A helical minibinder against a Clp protease N-terminal domain

The target is a Clp protease N-terminal domain-containing protein from Gardnerella, and the sequence used here may represent just one domain. Its site is a largely helical surface, with hydrophobic side chains bordered by polar and charged ones and by loops. The structures and binding effects described here are all model predictions, not experimental findings.

Target sequence: MEQKFTTLAQDALSDAVQSAAAAGNAQVDTLHLADALLRQEQGVVRALIAQAGADAQQIGSEIRNALVALPSSTGSTTTKPDASRQLLSALSQAEKEMRAMGDEYVSTEHMLIGIVASAPNAVADIFKKHNVSADALRKAVPTVRGGAKVTSPDAEGNYKALEKYSVDMTARAREGKLDPVIGRDQEI

The starting binder has 67 residues: SSEEERERRIRRNARLFRSLMDKLNEMNKKRKGKGGSKGAKKERREAIQALLKLMLKIAKEIEEEDQ

Backbone model:
């Protein structure tokens, strides 16, 4: 049975492959995939990390630092990268995450969670340092995607539209009138 | 034997993986000249999809054998 991937998930792998080849790295690793995921402005990964309580920009910087520390063979003989065992494990776990959420396409949130949940790997170590578990990321998904399911190749784009619409409705309510909350302010 | 079948499967998957990687590298080189044509974008998309499906298949086979 053939598994489907969202357009952004496909783009993330393509970018990871290109990055590993350009850097002369022997393998496409979870570091390359995570870096590609975090660089997607149209993706959900940065929002997911923020919802889980961590600084996506700082995590991204640490992933970049780990990438530049990888062995490189550029300059003499460039070998085409293979896939690391850790990357393969992360992709298998991403499919399991998709099925557990009742989705139909492996998306970028499944890929990120798959990387973190399939420890050990360098990316999972970085997330652990920032106190972000795979479970924290899983619990953040419904908030980020508004209860939507991944049933189309462009699902992540729809999350942003729903999130933007929800924010716009909140702004309209504030412009109209804000009722004081009797008792506690955190309920606002 | 089942060990011989496993080794054939591993070698076949490695050849397919390399073939897909070669195809993607060639498509990336061609992007510099014309980049963005509709036919070229579709061909790259199909190659990326094939690579992802193959990597997932390999990952599942490894997991089954590790059990």
């Amino acid at each position: 049975m053939e598994q489907k991937f969202t357009t952004l998930a496909q783009d993330a792998l393509s970018d990871a492959v290109q990055s590993a080849a350009a850097a002369g790295n022997a393998q496409v690793d979870t570091l390359h995939l995570a870096d590609a995921l975090l660089r997607q402005e149209q993706g959900v990964v940065r929002a997911l990390i923020a919802q889980a309580g961590a600084d996506a920009q700082q995590i991204g910087s640490e992933i970049r630092n780990a990438l530049v520390a990888l062995p490189s063979s550029t300059g003499s003989t460039t070998t085409k990268p293979d896939a690391s065992r850790q990357l393969l494990s992360a992709l298998s776990q991403a499919e399991k995450e998709m099925r557990a959420m009742g989705d139909e396409y492996v998306s970028t949130e499944h890929m990120l969670i798959g990387i973190v949940a399939s420890a050990p790997n360098a990316v999972a170590d970085i997330f652990k340092k920032h106190n972000v578990s795979a479970d924290a990321l899983r619990k953040a998904v419904p908030t980020v995607r508004g209860g939507a399911k991944v049933t189309s190749p462009d699902a992540e784009g729809n999350y942003k539209a729903l999130e933007k619409y929800s924010v716009d409705m909140t702004a309209r309510a504030r412009e109209g009138k804000l009722d004081p909350v009797i008792g506690r302010d955190q309920e606002i | 034997s089942s060990e011989e079948e496993r080794e054939r499967r591993i070698r076949r998957n490695a050849r397919l993986f390399r073939s897909l990687m070669d195809k993607l590298n060639e498509m990336n080189k061609k992007r510099k000249g014309k980049g963005g044509s509709k036919g070229a974008k579709k061909e790259r998309r199909e190659a990326i999809q094939a690579l992802l499906k193959l990597m997932l298949k390999i990952a599942k086979e490894i997991e089954e054998e590790d059990q």

The binder's first helix lies against target V17, Q18 and the loop from K80 to A83. Its second runs across target F5, L13, L88 and L91. Each mutant is made from, and compared with, the best design so far, called the template. All substitutions are in the binder.

With M21I/K53R/L56I/Y60 replacing K60, predicted affinity rises. R53 keeps the lysine's salt bridge to target E2, and adds packing on F5 and a hydrogen bond to the Q3 backbone. I56 gives up target S92 for F5 and L91, a more hydrophobic setting. K60Y trades a salt bridge to target E95 for a hydrogen bond, packs on S92 and K96, and removes a positive charge near R99. I21 holds target V17 but leaves P81. Credit cannot be divided among the four, and this mutant becomes the template.

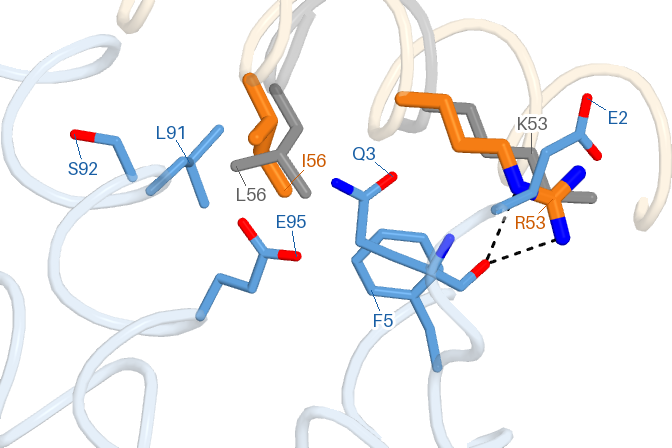
L56I and K53R beside target E2, Q3, F5 and L91, with old side chains gray, new ones orange and target residues blue. Throughout, dashed lines are the polar contacts of just the one model drawn; the text follows the consensus of the predictions, so the two can differ.

F17I/I48L/A59M/Y60D leaves predicted affinity about the same. I17 loses its packing on the target loop and D60 only grazes S92, while L48 keeps the contacts with Q10 and S14. M59 extends from target L88 to R85, S89 and S92, so gains may offset losses. The template stays.

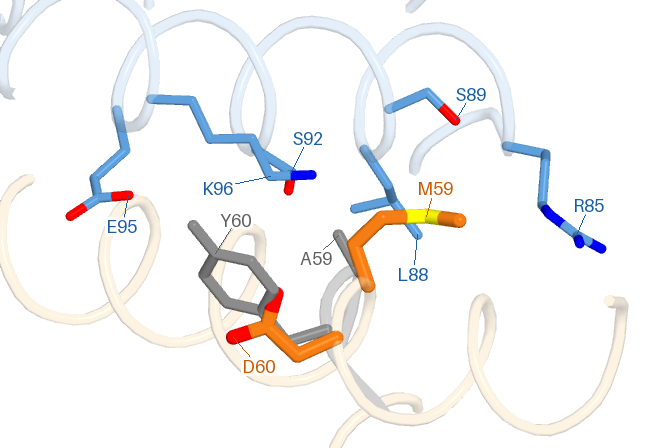
A59M and Y60D near target R85, L88, S89, S92, E95 and K96.

R53N/Y60F is predicted to be harmful. N53 still bonds to the target Q3 backbone, but the short, neutral side chain loses the E2 salt bridge and the F5 contact. F60, lacking the hydroxyl that bonded to target E95, finds no stable partner. Either loss could matter.

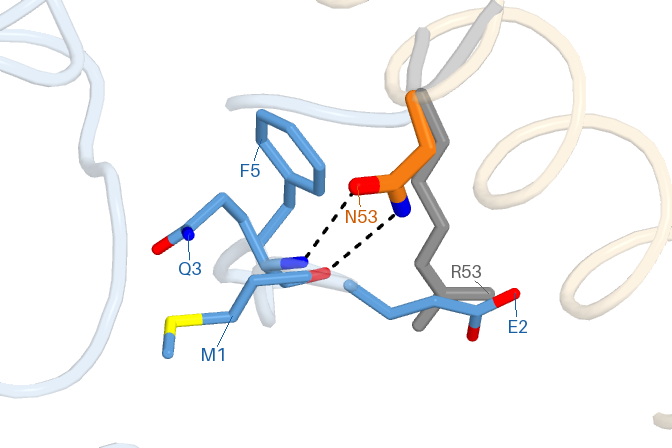
R53N beside target E2, Q3 and F5.

Predicted affinity falls with M55W/I58K. W55 keeps the methionine's contacts with target L13, L88 and L91, reaches several more residues and hydrogen-bonds to D82, with which K58 also forms a salt bridge. The added contacts do not explain the decline.

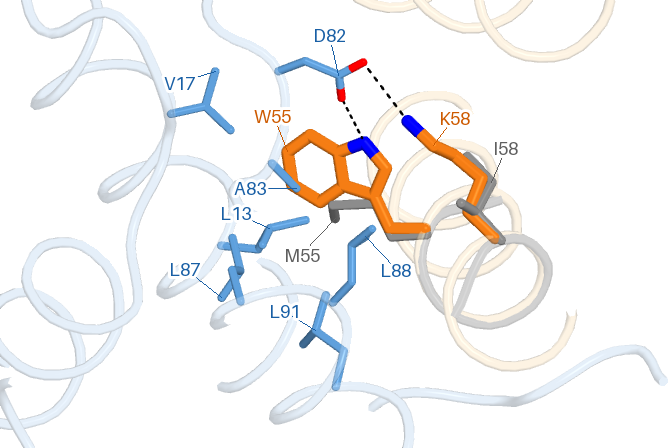
M55W and I58K among target L13, V17, D82, L87, L88 and L91.

L52I/Y60F also lowers predicted affinity. L52 sits among target F5, Q10, L13 and L91, and isoleucine, which branches nearer the backbone, no longer reaches L91. F60 touches target E95 without a hydrogen bond, so the cost may come from either position.

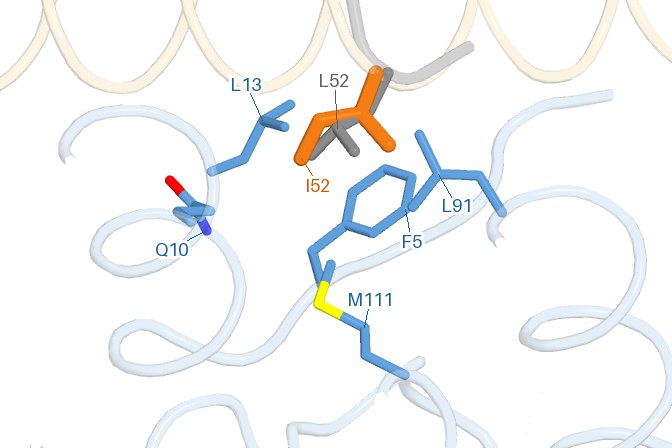
L52I among target F5, Q10, L13 and L91.

I56V/I62T is predicted to weaken binding. V56 retains target L91 and E95 but loses Q3 and F5, and T62 scarcely meets R85, where isoleucine packed. Both side chains are smaller and probably leave the surface less well covered.

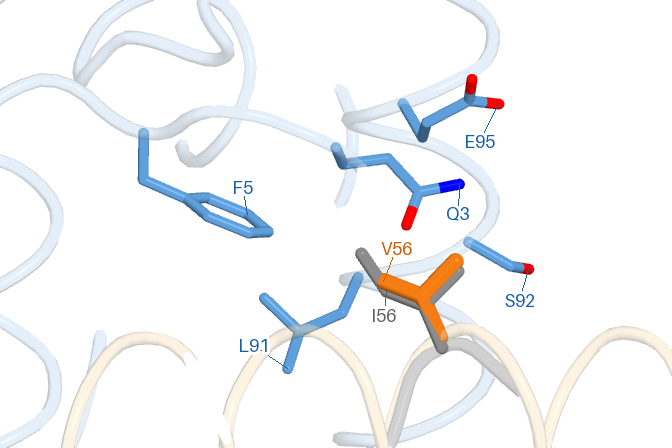
I56V near target Q3, F5, L91 and E95.

For R44H/R45Q/I48Y/M55V, predicted affinity falls sharply. In the template, R44 hydrogen-bonds to target S14, R45 pairs with D11, I48 rests on Q10 and S14, and M55 lies among the leucines. The mutant cannot be placed reliably on the target, so the cause is uncertain, although losing two arginines and shortening residue 55 are plausible contributors.

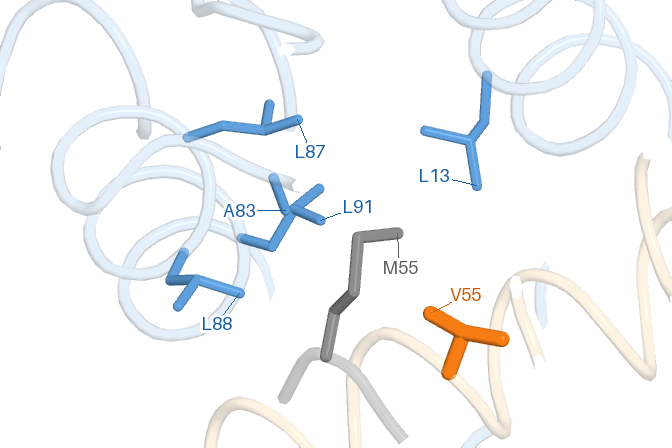
M55V laid onto the template's pose, near target L13, L87, L88 and L91.

L52G/I56M is predicted to be very harmful. Glycine has no side chain to fill the space left by L52, and binder L51 also loses target L13. M56 keeps most of the isoleucine's partners, which points to the vacancy, and perhaps glycine's poor helix propensity, as the likelier cause.

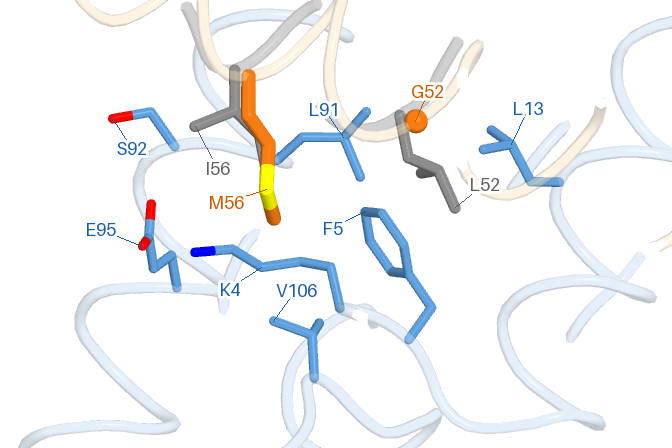
L52G and I56M near target K4, F5, L13, L91 and E95.

I21F/L52M/M55G/E63Q brings a large drop in predicted affinity. F21 adds target V28 and P81, and M52 exchanges L91 for M111. G55, however, all but abandons the three target leucines, and Q63 keeps the hydrogen bond to S92 without the K96 salt bridge. The hole at position 55 is a likely culprit.

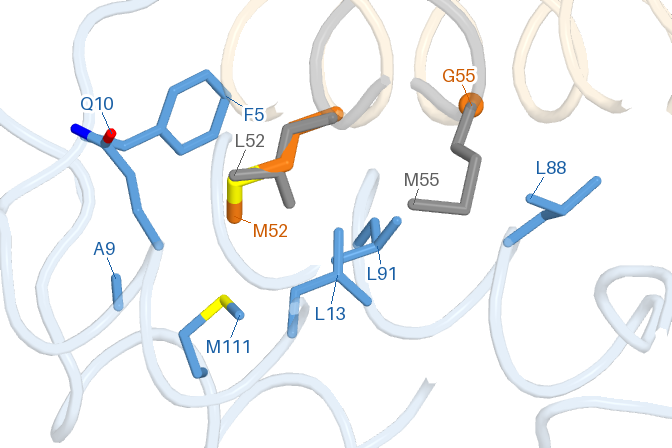
L52M and M55G near target F5, L13, L88, L91 and M111.

With L52R/A59F, predicted affinity falls steeply. No dependable model of the complex emerges. Arginine would bring a charge into the mostly nonpolar seat of L52, and phenylalanine a large ring where alanine meets target L88. Either could disturb the fit.

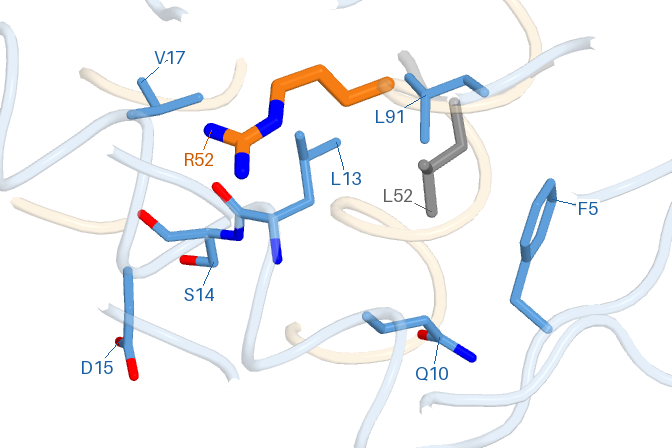
L52R laid onto the template's pose, near target F5, Q10, L13 and L91.

R18T/R45L/A59N/E63Y is predicted to do considerable harm. L45 packs on target Q10 in place of the D11 salt bridge, while Y63 loses both the S92 hydrogen bond and the K96 salt bridge. N59 picks up a bond to target S92, and T18, like the arginine before it, contributes little contact. The lost charge pairs may outweigh the gains.

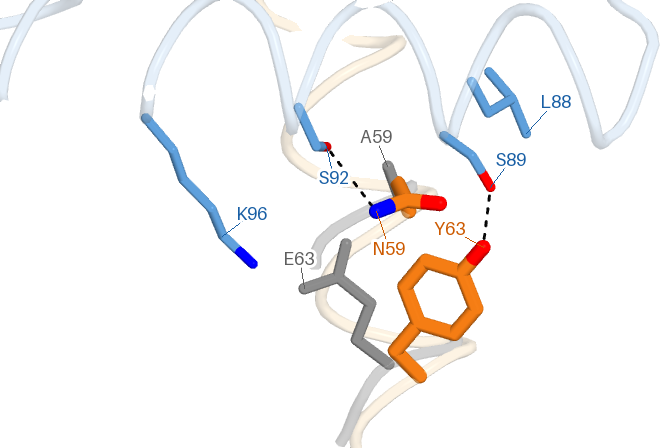
A59N and E63Y near target L88, S89, S92 and K96.

R18K/I21T/L52F/R53E reduces predicted affinity. K18 meets target K80, T21 stays on V17, and F52 adds A9 and M111 to the leucine's partners. E53 loses the arginine's salt bridge and backbone hydrogen bond and puts a negative charge near target E2. That reversal is a reasonable suspect, though the bulk of F52 cannot be excluded.

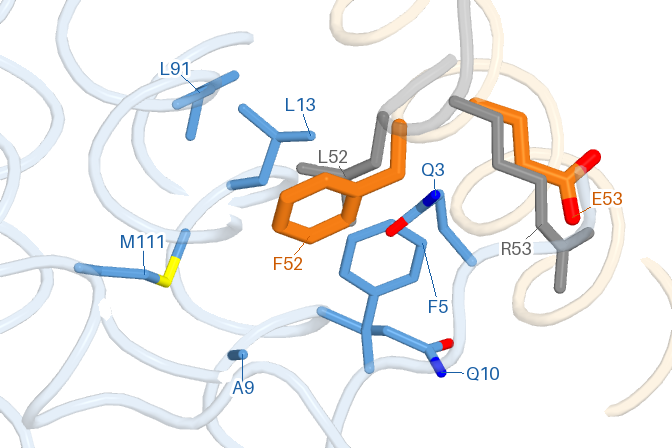
L52F and R53E near target Q3, F5, A9, L13, L91 and M111.

R18K/L52M is predicted to be harmless, with no clear gain, and the template is retained. K18 only brushes target D82. M52 keeps target F5, Q10 and L13 and swaps L91 for A9. A flexible hydrophobic chain thus appears acceptable here, which strengthens the suspicion that M55G drove the earlier loss involving M52.

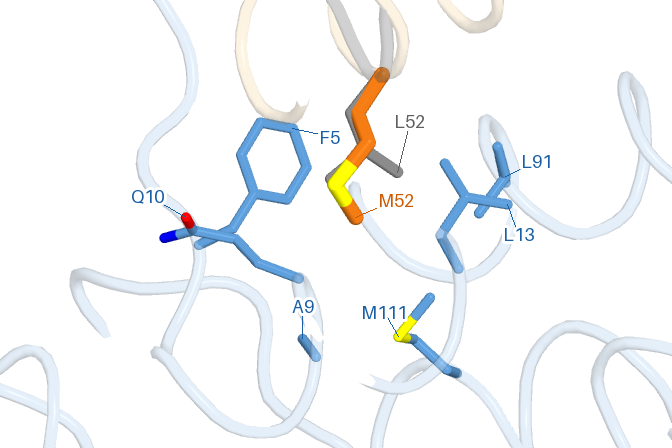
L52M among target F5, A9, Q10, L13 and L91.

R31K/L52Q/R53L/E63Q cuts predicted affinity severely. The binding geometry is too uncertain to read. R31 had no lasting target contact, but the other substitutions put a polar amide in the seat of L52 and remove the charges that paired with target E2 and K96.

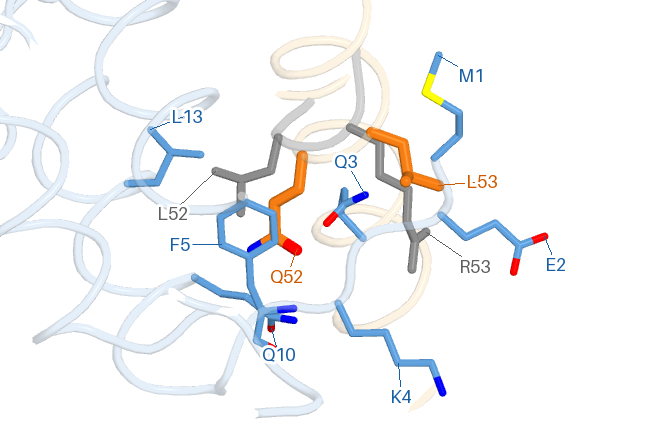
L52Q and R53L near target E2, Q3, F5, Q10 and L13.

N25I/L51I raises predicted affinity. I25 gives up the asparagine's hydrogen bond to the target T79 backbone and packs on V17, while I51 stays on L13. Nearby, binder L24 gains contact with target S14 and V17, and N28 gains a hydrogen bond to S14. The first helix seems to settle better around target V17, although neither substitution is tested alone. This mutant becomes the template.

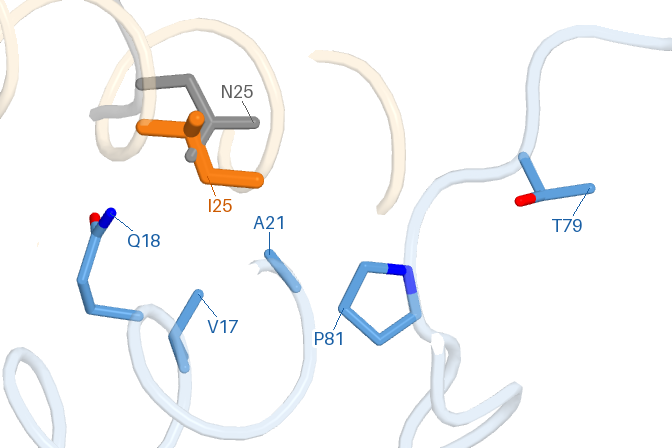
N25I near target V17, Q18, A21, T79 and P81.

N28I/Q49R is predicted to be strongly harmful. Isoleucine cannot make the hydrogen bonds from N28 to target S14 and Q18, and arginine puts a longer, charged chain where Q49 rests on Q10. With no trustworthy bound structure, these remain possible explanations.

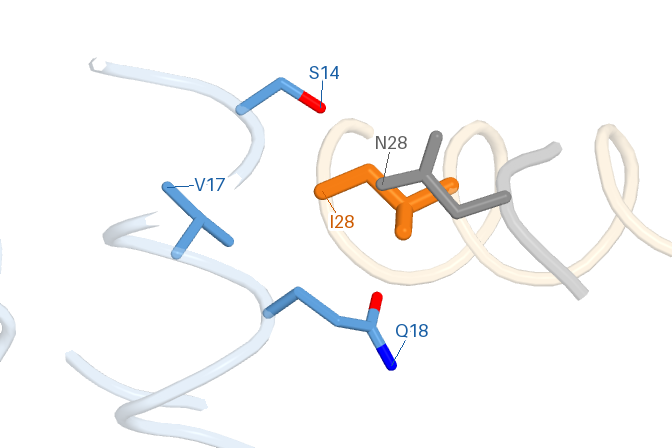
N28I laid onto the template's pose, near target S14, V17 and Q18.

Predicted affinity falls a long way with F17Y/I21L/N28Y/R53Y. Y17 gains a hydrogen bond to the target P81 backbone, and L21 adds K80 and P81. Y28 still bonds to target S14 but only packs on Q18, and Y53 loses the arginine's grip on E2, Q3 and F5. Binder L24, I25 and R44 also lose contacts with target S14 or V17, suggesting that the larger side chains unsettle this patch.

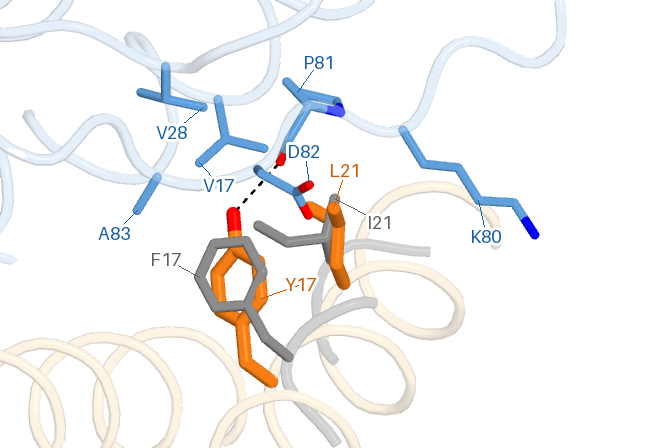
F17Y and I21L near target V17, K80, P81, D82 and A83.

R18K/I62Q makes little difference to predicted affinity and is not carried forward. K18 loses the salt bridge that R18 makes to target D82 in this template, and Q62 only skims R85. These peripheral contacts appear to count for little.

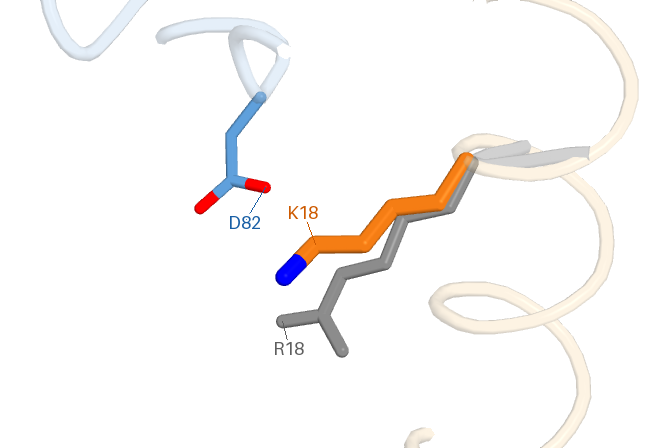
R18K beside target D82.

The best design carries M21I/N25I/L51I/K53R/L56I/K60Y. It is predicted to bind better than the starting design, and its interface is modelled with confidence.

Final sequence: SSEEERERRIRRNARLFRSLIDKLIEMNKKRKGKGGSKGAKKERREAIQAILRLMIKIAYEIEEEDQ

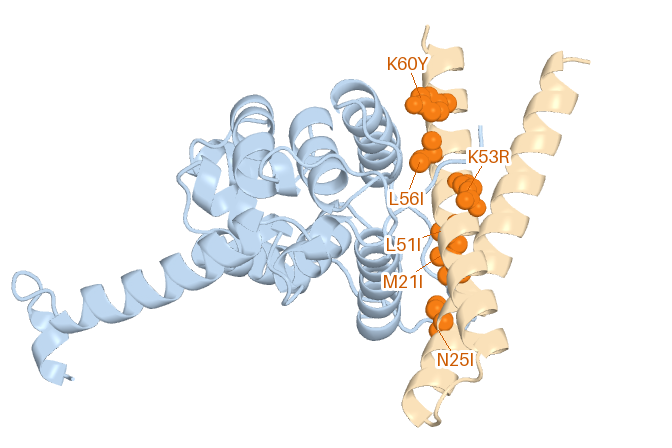
The whole final complex, with the target pale blue, the binder pale orange and side chains that differ from the start as orange spheres.

For this target, the predictions favor a well-fitted hydrophobic core on the binder's second helix: leucine or methionine at 52, methionine at 55 and isoleucine at 56, covering target F5, L13, L88 and L91, flanked by I48 and I51. On the first helix they favor aliphatic residues at 21, 24 and 25 around target V17, with N28 bonding to S14 and Q18. At the rim, the favored design pairs binder R53 with target E2, R45 with D11, and E63 with S92 and K96. Y60 suits target E95, although aspartate is tolerated alongside other changes, and positions 18 and 62 seem forgiving.

Most of these preferences are inferred from combined substitutions. With that caution, the predictions argue against glycine, polar or charged residues at 52, shrinking 55 or 56, replacing N28 with a hydrophobic or aromatic residue, and removing the charges at 45, 53 or 63. Extra bulk at 52 or 55 adds contacts but has no accompanying gain in predicted affinity.